The starting design is a 122-residue nanobody directed at a DUF2007 domain-containing protein from Myxococcota.

Target sequence: MREAPLPTRAPVPACIHPQTFKYFFHRDTVTELWRRLAERYGTLKMNGAFRMMEIEGEHFFLRSVIGGNPITVIRKRSCTDAAIAELHAIFGYEGPP

Starting design: QWQLVESGGGLVQAGGSLRLSCTASGFTFSDYIMGWYRQTAGNEREWVAFILPVGLSDYADSVKGRFTISRDNAKNTVYLQMNSLKPEDTAVYYCATVRVSYYYDYDPPLYWGQGTPVTVSS

A model of the two together, with the target as the first chain:
Amino acid sequence: MREAPLPTRAPVPACIHPQTFKYFFHRDTVTELWRRLAERYGTLKMNGAFRMMEIEGEHFFLRSVIGGNPITVIRKRSCTDAAIAELHAIFGYEGPP
Amino acid sequence: QWQLVESGGGLVQAGGSLRLSCTASGFTFSDYIMGWYRQTAGNEREWVAFILPVGLSDYADSVKGRFTISRDNAKNTVYLQMNSLKPEDTAVYYCATVRVSYYYDYDPPLYWGQGTPVTVSS
């Protein structure tokens, strides 16, 4: 199979932020995805002590272990369905906000 | 068998520069996040920098603005350019790697080389 499978998501059940999901990507697509996310949403920051990386956008945080996958999307109070729809288009995720 | 081989360490005066290199073999270099850690005697290894396959990078606050990480995917090599060196930069420097996570791979192991010592004298 030459095409990467579509991304999926799962809720983060212990998270205090509502509607927090982690998104799972194929390795071949996730490497370029972080470049696109940084171009659109903000500077990539890393914490090597905890092996984490993050982009803080206007409407959400994008967090991952240093491996870059899965990506946890933590919504800020300012987040709208439109902001998530845009993010989903960049992710290639075809589910609801 | 994969391998990480560091080089470029040595003795340097404060204010000077060194360039560390790490050449990788035995794996697909473009699938891996590369980085550097350092360790002083009696302490845990401290993160210095990471660089993604696509070139995005970040640094520990203590080295930001003085150190630059870069990679050459064609040569399977990651570099650490260390400028404005201080005595507190004295450590053994380790090249490190983490595989870009495969689907459902949550916490891939950190893997590193044998280290290259750097001494910064006053």

Every structure and binding outcome described here is computed, not measured. Numbering runs sequentially along each chain, not by an antibody scheme, and residues belong to the binder unless labelled as the target's.

Framework residues Y37 and W47, with F50 and D58 of CDR2, meet the stretch from target K45 to G48. L52, P53, V54 and L56 cover the helix bearing target T31, W34, R35 and A38, while I33 and V98 rest against target I66. CDR3 spreads across target F24 to R27 and G67 to P70, and its D107 forms a salt bridge with target R51. Each mutant is compared with the reference, the best design so far, which at first is the starting design.

R99P/P109R changes two CDR3 residues: R99 lies near the like-charged target R27, and P109 grazes target R51. The predicted verdict is a greatly impaired binder. No reliable pose emerges, so contacts cannot explain the result, though moving a proline may reshape the loop.

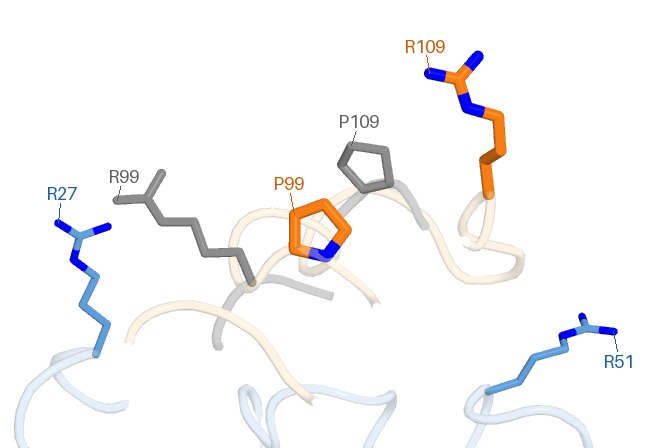
R99P/P109R beside target R27 and R51, with old side chains gray, new ones orange and target residues blue. These views use one predicted model apiece and draw its polar contacts as dashes; the text counts only contacts that most of the models share.

Y102D/Y103S replaces two CDR3 tyrosines. Y102 lies against target H26 and R27, while Y103 covers target F24 and F25 and hydrogen-bonds to target T8. Against the reference, the mutant is predicted to bind tighter, and both replacements are carried forward. D102 forms a salt bridge with target R27 and bonds through its backbone to target N69, and S103 pairs backbone to backbone with target F25. Charge complementarity and a closer main-chain approach may both contribute.

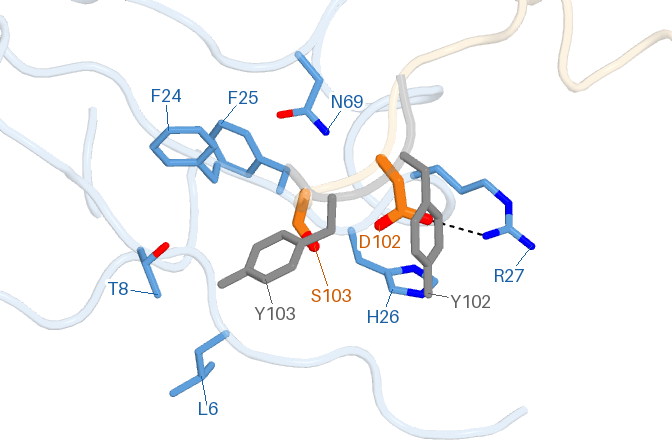
Y102D/Y103S with target T8, F24, F25, H26, R27 and N69.

V54G/S57T alters CDR2, where V54 rests on target T31 and R35 and S57 just reaches target L44 and M46. The pair appears to impair modelled binding severely and is dropped. The binder has no dependable placement; glycine plausibly removes useful contact with the helix and loosens the loop.

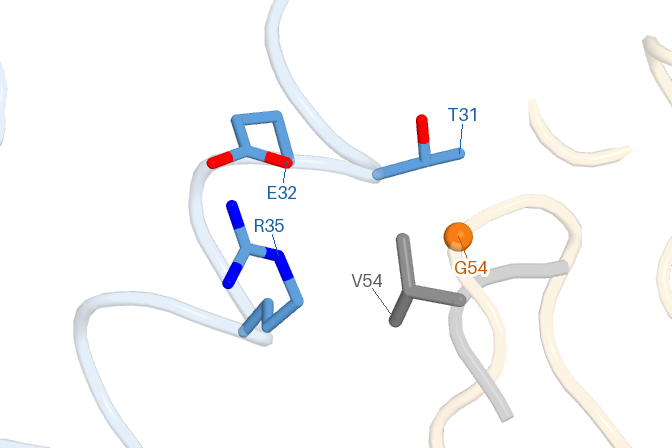
V54G with target T31, E32 and R35.

S30M/S103L changes a CDR1 serine with no steady target contact and the CDR3 serine lying on target F24 and F25. The prediction is much poorer binding, so the reference stands. No pose is trustworthy, but leucine may be too bulky where the backbone approaches target F25.

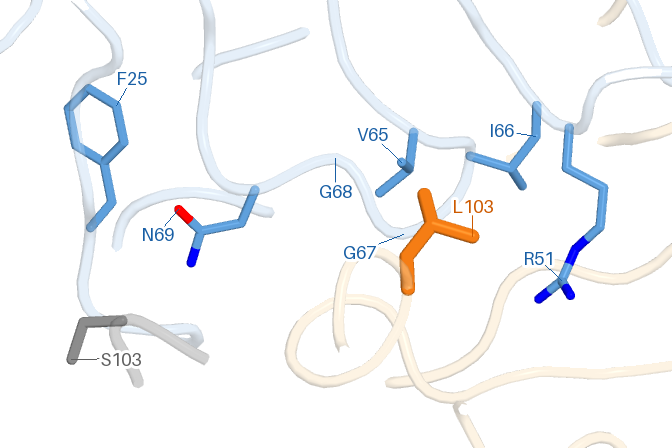
S103L, laid onto the earlier design's pose, with target F25, R51 and V65 to N69.

I33Q/F50Y adds polarity to two neighbours of target I66. I33, in CDR1, also touches target G67, and F50 touches target M46 and G48. The computed verdict is a far weaker binder, and neither replacement is kept. The pose is uncertain, though burying an amide and a hydroxyl in this largely nonpolar patch is probably costly.

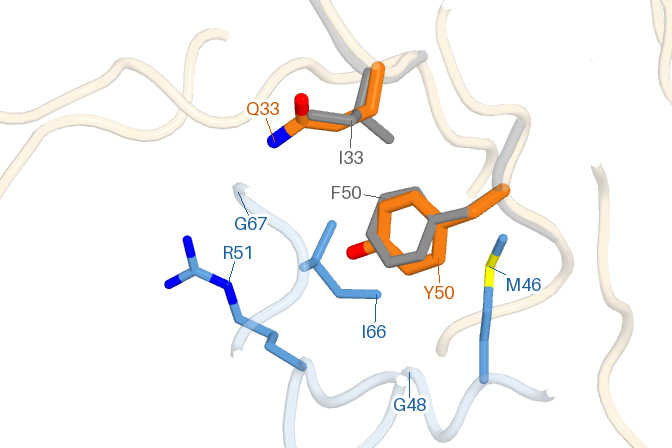
I33Q/F50Y, laid onto the earlier design's pose, with target M46, G48, R51, I66 and G67.

V54D/V98K puts charges in place of V54, on the target helix, and CDR3 residue V98, now only brushing target R51 and I66. Set against the reference, this mutant is expected to bind far more weakly and is discarded. No convincing complex forms. Either charge might lose its surrounding water without finding a partner, and target R51 might repel the lysine.

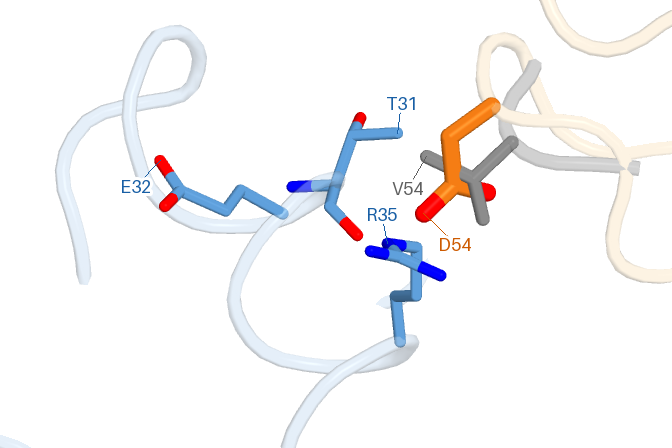
V54D with target T31, E32 and R35.

S57D/S101G changes a serine at the fringe of target L44 and M46, and a CDR3 serine that lies against target G67 and N69 and bonds to both through its backbone. The pair appears to improve predicted binding, making this mutant the reference. G101 keeps those bonds, while D57 only skims target M46. Elsewhere R99 gains a salt bridge with target D28, V100 meets target V30, and Y104 pairs its backbone with that of target N69, although some packing is lost, including L52 on target M53. Glycine may let CDR3 settle differently, but its effect cannot be separated from that of D57.

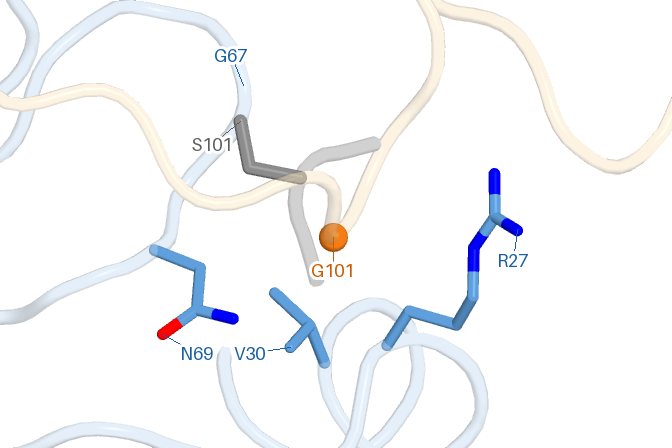
S101G with target R27, V30, G67 and N69.

I33V/S103G shortens two side chains. In the current reference, I33 only grazes target I66 and G67, and S103 leans on target N69. The calculation gives improved binding, and both replacements join the reference. V33 sits against target I66, and G103 restores the backbone bond with target F25. D31 gains contact with target R27, and L52 with target W34 and M53, while R99 loses its salt bridge and V100 leaves target V30 and T31. The smaller residues may together allow a closer fit.

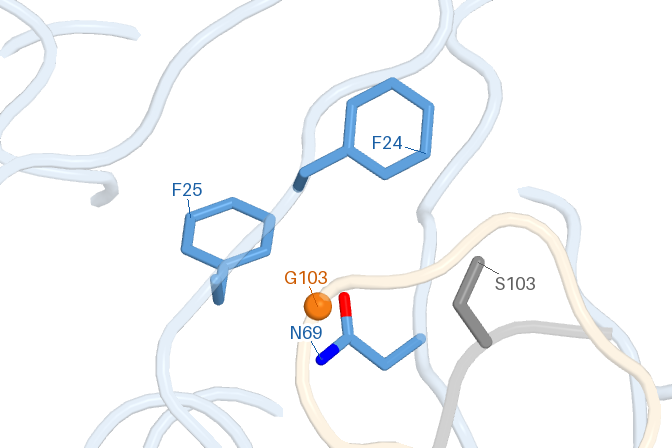
S103G with target F24, F25 and N69, the old binder laid onto the new pose.

F50E/D105S removes the ring lying on target M46, G48 and I66, along with a CDR3 aspartate that touches target F24 and forms a salt bridge with target K22. The verdict is a heavy predicted loss of binding, and the reference is unchanged. There is no reliable pose to inspect, but a charge in a nonpolar patch and a missing ion pair are both plausible causes.

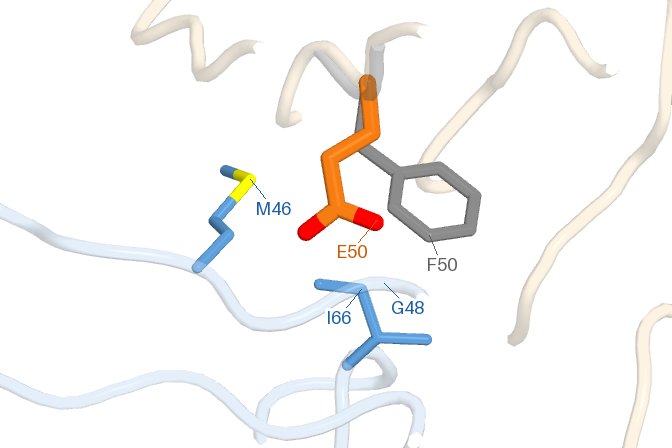
F50E, laid onto the earlier design's pose, with target M46, G48 and I66.

L56F/V100I enlarges two hydrophobic residues. L56 fits against target W34, A38 and L44, and V100 touches target R27 and bonds to it through the backbone. Compared with the reference, the mutant is predicted to bind much more weakly and is set aside. F56 trades target W34 for R35, and I100 reaches target V30 but lacks the backbone bond. L52 also loses target W34 and F50 loses target M46, suggesting that the added bulk displaces neighbours.

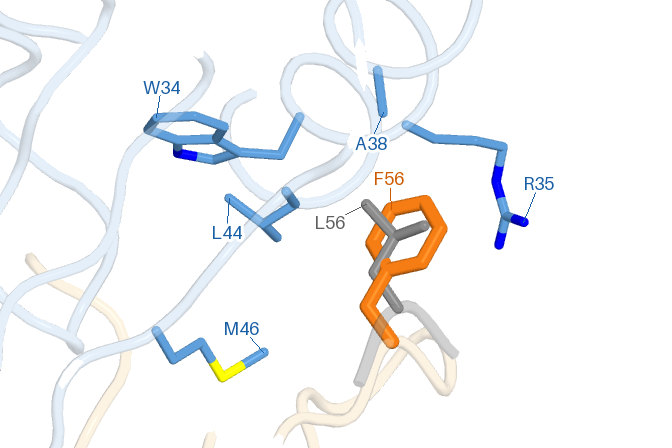
L56F with target W34, R35, A38, L44 and M46.

D58M/V98N replaces the aspartate that hydrogen-bonds to the backbone of target M46 and the valine resting on target I66. These changes appear to weaken computed binding greatly and are not kept. M58 touches target L44, M46 and M53 without that bond, and N98 hardly reaches target I66. Y37 loses its bond to target G48 and W47 its contact with target N47, so the new nonpolar contacts seem a poor exchange.

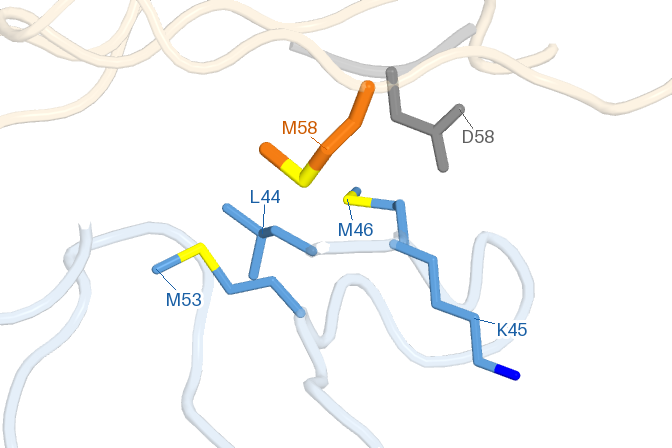
D58M with target L44, K45, M46 and M53.

V100D/G103T alters the valine against target R27 and the glycine paired with the backbone of target F25. The prediction shows sharply impaired binding, leaving the reference in place. D100 makes a salt bridge with target R27, but T103 has no steady contact and D102 no longer lies against that arginine. The new ion pair probably cannot offset a disturbed loop.

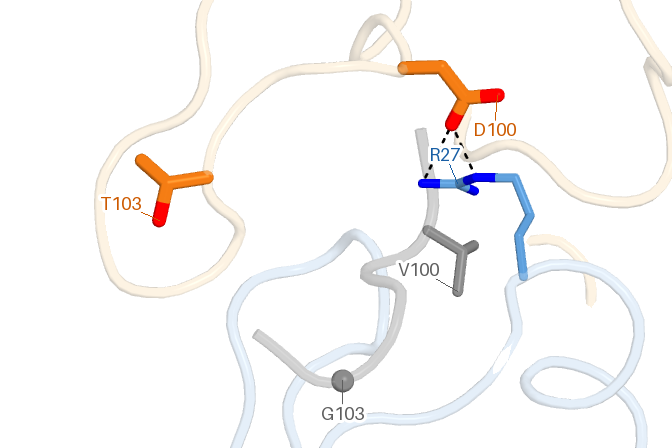
V100D/G103T with target R27, the old binder laid onto the new pose.

V100P/D105E changes the same valine and lengthens the aspartate paired with target K22. The modelled verdict is a much poorer binder, which is dropped. P100 touches target T31 instead of R27, and E105 finds no stable partner. Proline may bend the loop away, or glutamate may be too long for the site despite keeping the charge.

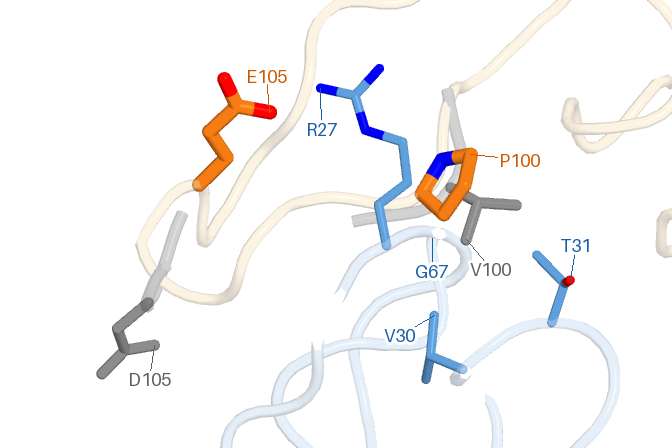
V100P/D105E with target R27, V30, T31 and G67, the old binder laid onto the new pose.

D58Y/G103Y puts tyrosines at positions that bond to the backbones of target M46 and F25, respectively. Relative to the reference, predicted binding is far weaker, and neither is retained. Y58 touches target K45 and M46 without the bond. Y103 bonds to the backbones of target P5 and L6 and covers target F24 to H26, but D105 loses its salt bridge with target K22. The rings seem to gain contacts at the expense of more useful ones.

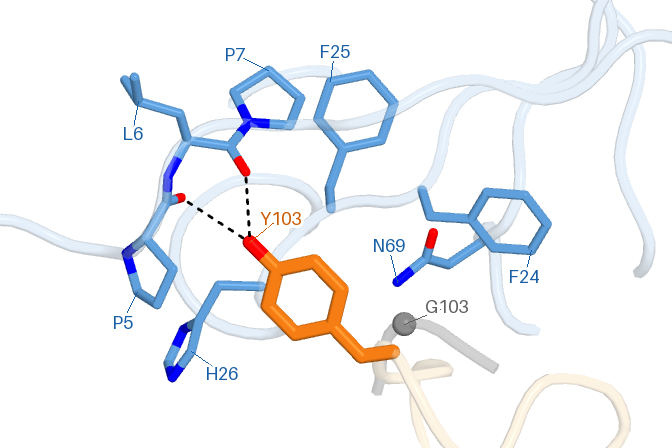
G103Y with target P5, L6, P7, F24, F25, H26 and N69.

V98T/R99Q makes the valine on target I66 more polar and removes the positive charge beside target R27. The pair appears to leave predicted binding about the same, so the reference stays. Q99 still lies against target R27, while T98 only brushes target R51 and I66. Relief of repulsion may offset lost packing, or neither change may matter much.

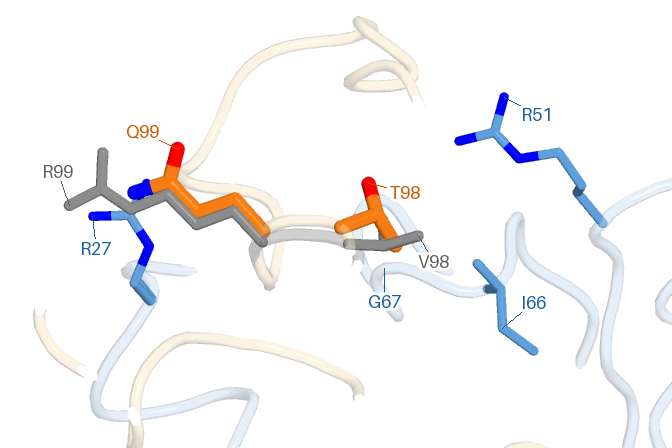
V98T/R99Q with target R27, R51, I66 and G67.

F50V/G101N shrinks the residue spanning target M46, G48 and I66, and adds a side chain where the backbone bonds to target G67 and N69. The calculation returns impaired binding, and the mutant is not kept. N101 preserves those bonds and adds another to the backbone of target N69, but V50 reaches only target M46. Losing the ring probably outweighs any gain.

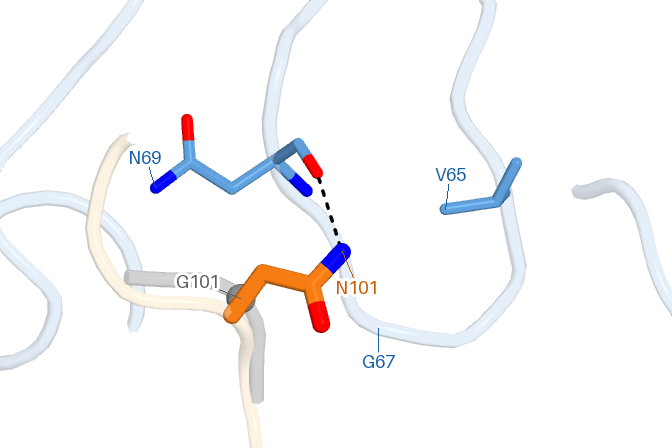
G101N with target V65, G67 and N69.

D58E/L110I extends the aspartate bonded to target M46 and changes a CDR3 leucine that grazes target R51. The predicted verdict is a severely impaired binder, so the reference holds. I110 meets target R51, while E58 lies on target L44 and lacks the backbone bond. Y37 and W47 both lose target G48, suggesting that even an extra methylene can upset this region.

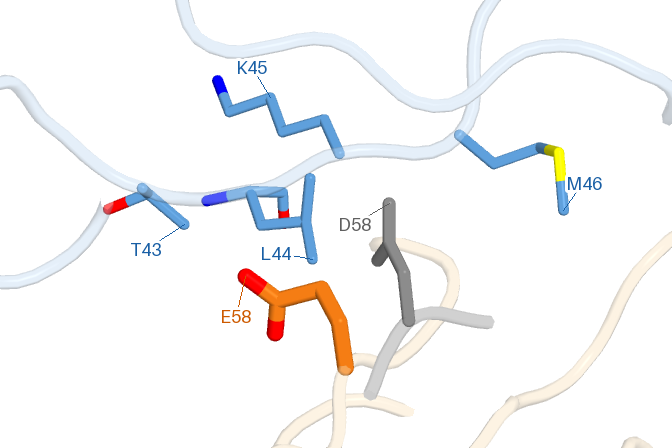
D58E with target T43, L44, K45 and M46.

D57V/D58V removes adjacent carboxylates, the first at the edge of target L44 and M46, the second bonded to target M46. Against the reference, the mutant is expected to bind far more weakly and is discarded. V57 has no steady contact, and V58 touches target K45 and M46 without a hydrogen bond. Y37 again loses target G48 and W47 loses target N47, consistent with D58 holding this region in register.

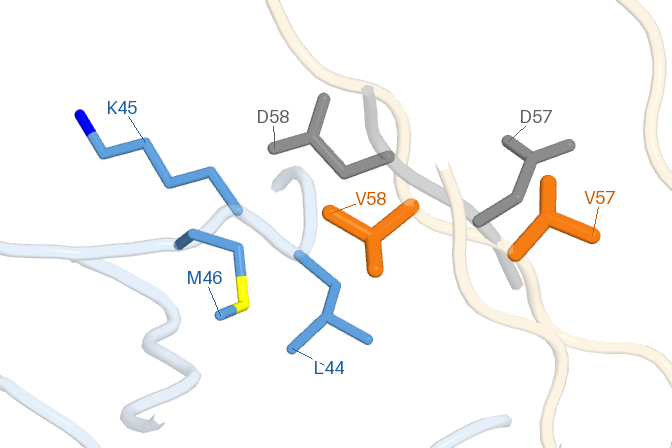
D57V/D58V with target L44, K45 and M46.

The best design overall is I33V/S57D/S101G/Y102D/Y103G. It is predicted to bind far better than the starting design, with a confidently modelled interface.

Final design: QWQLVESGGGLVQAGGSLRLSCTASGFTFSDYVMGWYRQTAGNEREWVAFILPVGLDDYADSVKGRFTISRDNAKNTVYLQMNSLKPEDTAVYYCATVRVGDGYDYDPPLYWGQGTPVTVSS

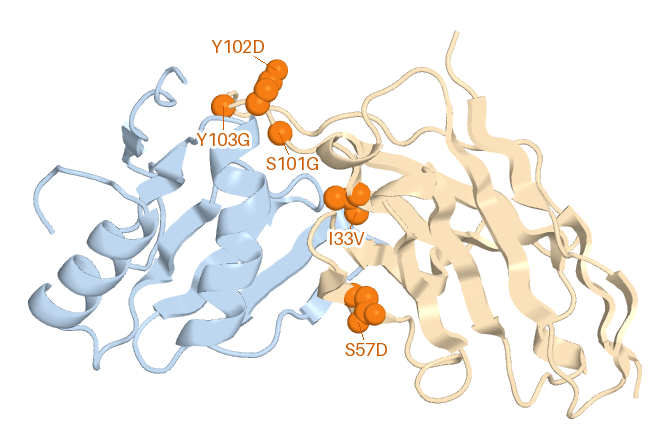
The whole final complex, with the target pale blue, the binder pale orange and side chains that differ from the start as orange spheres.

The predictions favor a binder that covers this target's nonpolar surface with closely sized side chains: F50 over target M46, G48 and I66, V33 beside target I66, and L52, V54 and L56 along the helix. Next to these they favor aspartate at 58, bonded to the target M46 backbone, with Y37 and W47 holding the adjoining loop. In CDR3 they favor glycines at 101 and 103, whose backbones pair with target G67 and F25, and aspartates at 102, 105 and 107 facing target R27, K22 and R51.

Because replacements always come in pairs, each single-position preference is an inference. With that caution, the predictions argue against polar or smaller residues at 50, glycine or aspartate at 54, extra bulk at 56 or 103, rearranged CDR3 prolines, and the loss of D58, V100 or D105, even to a close chemical relative.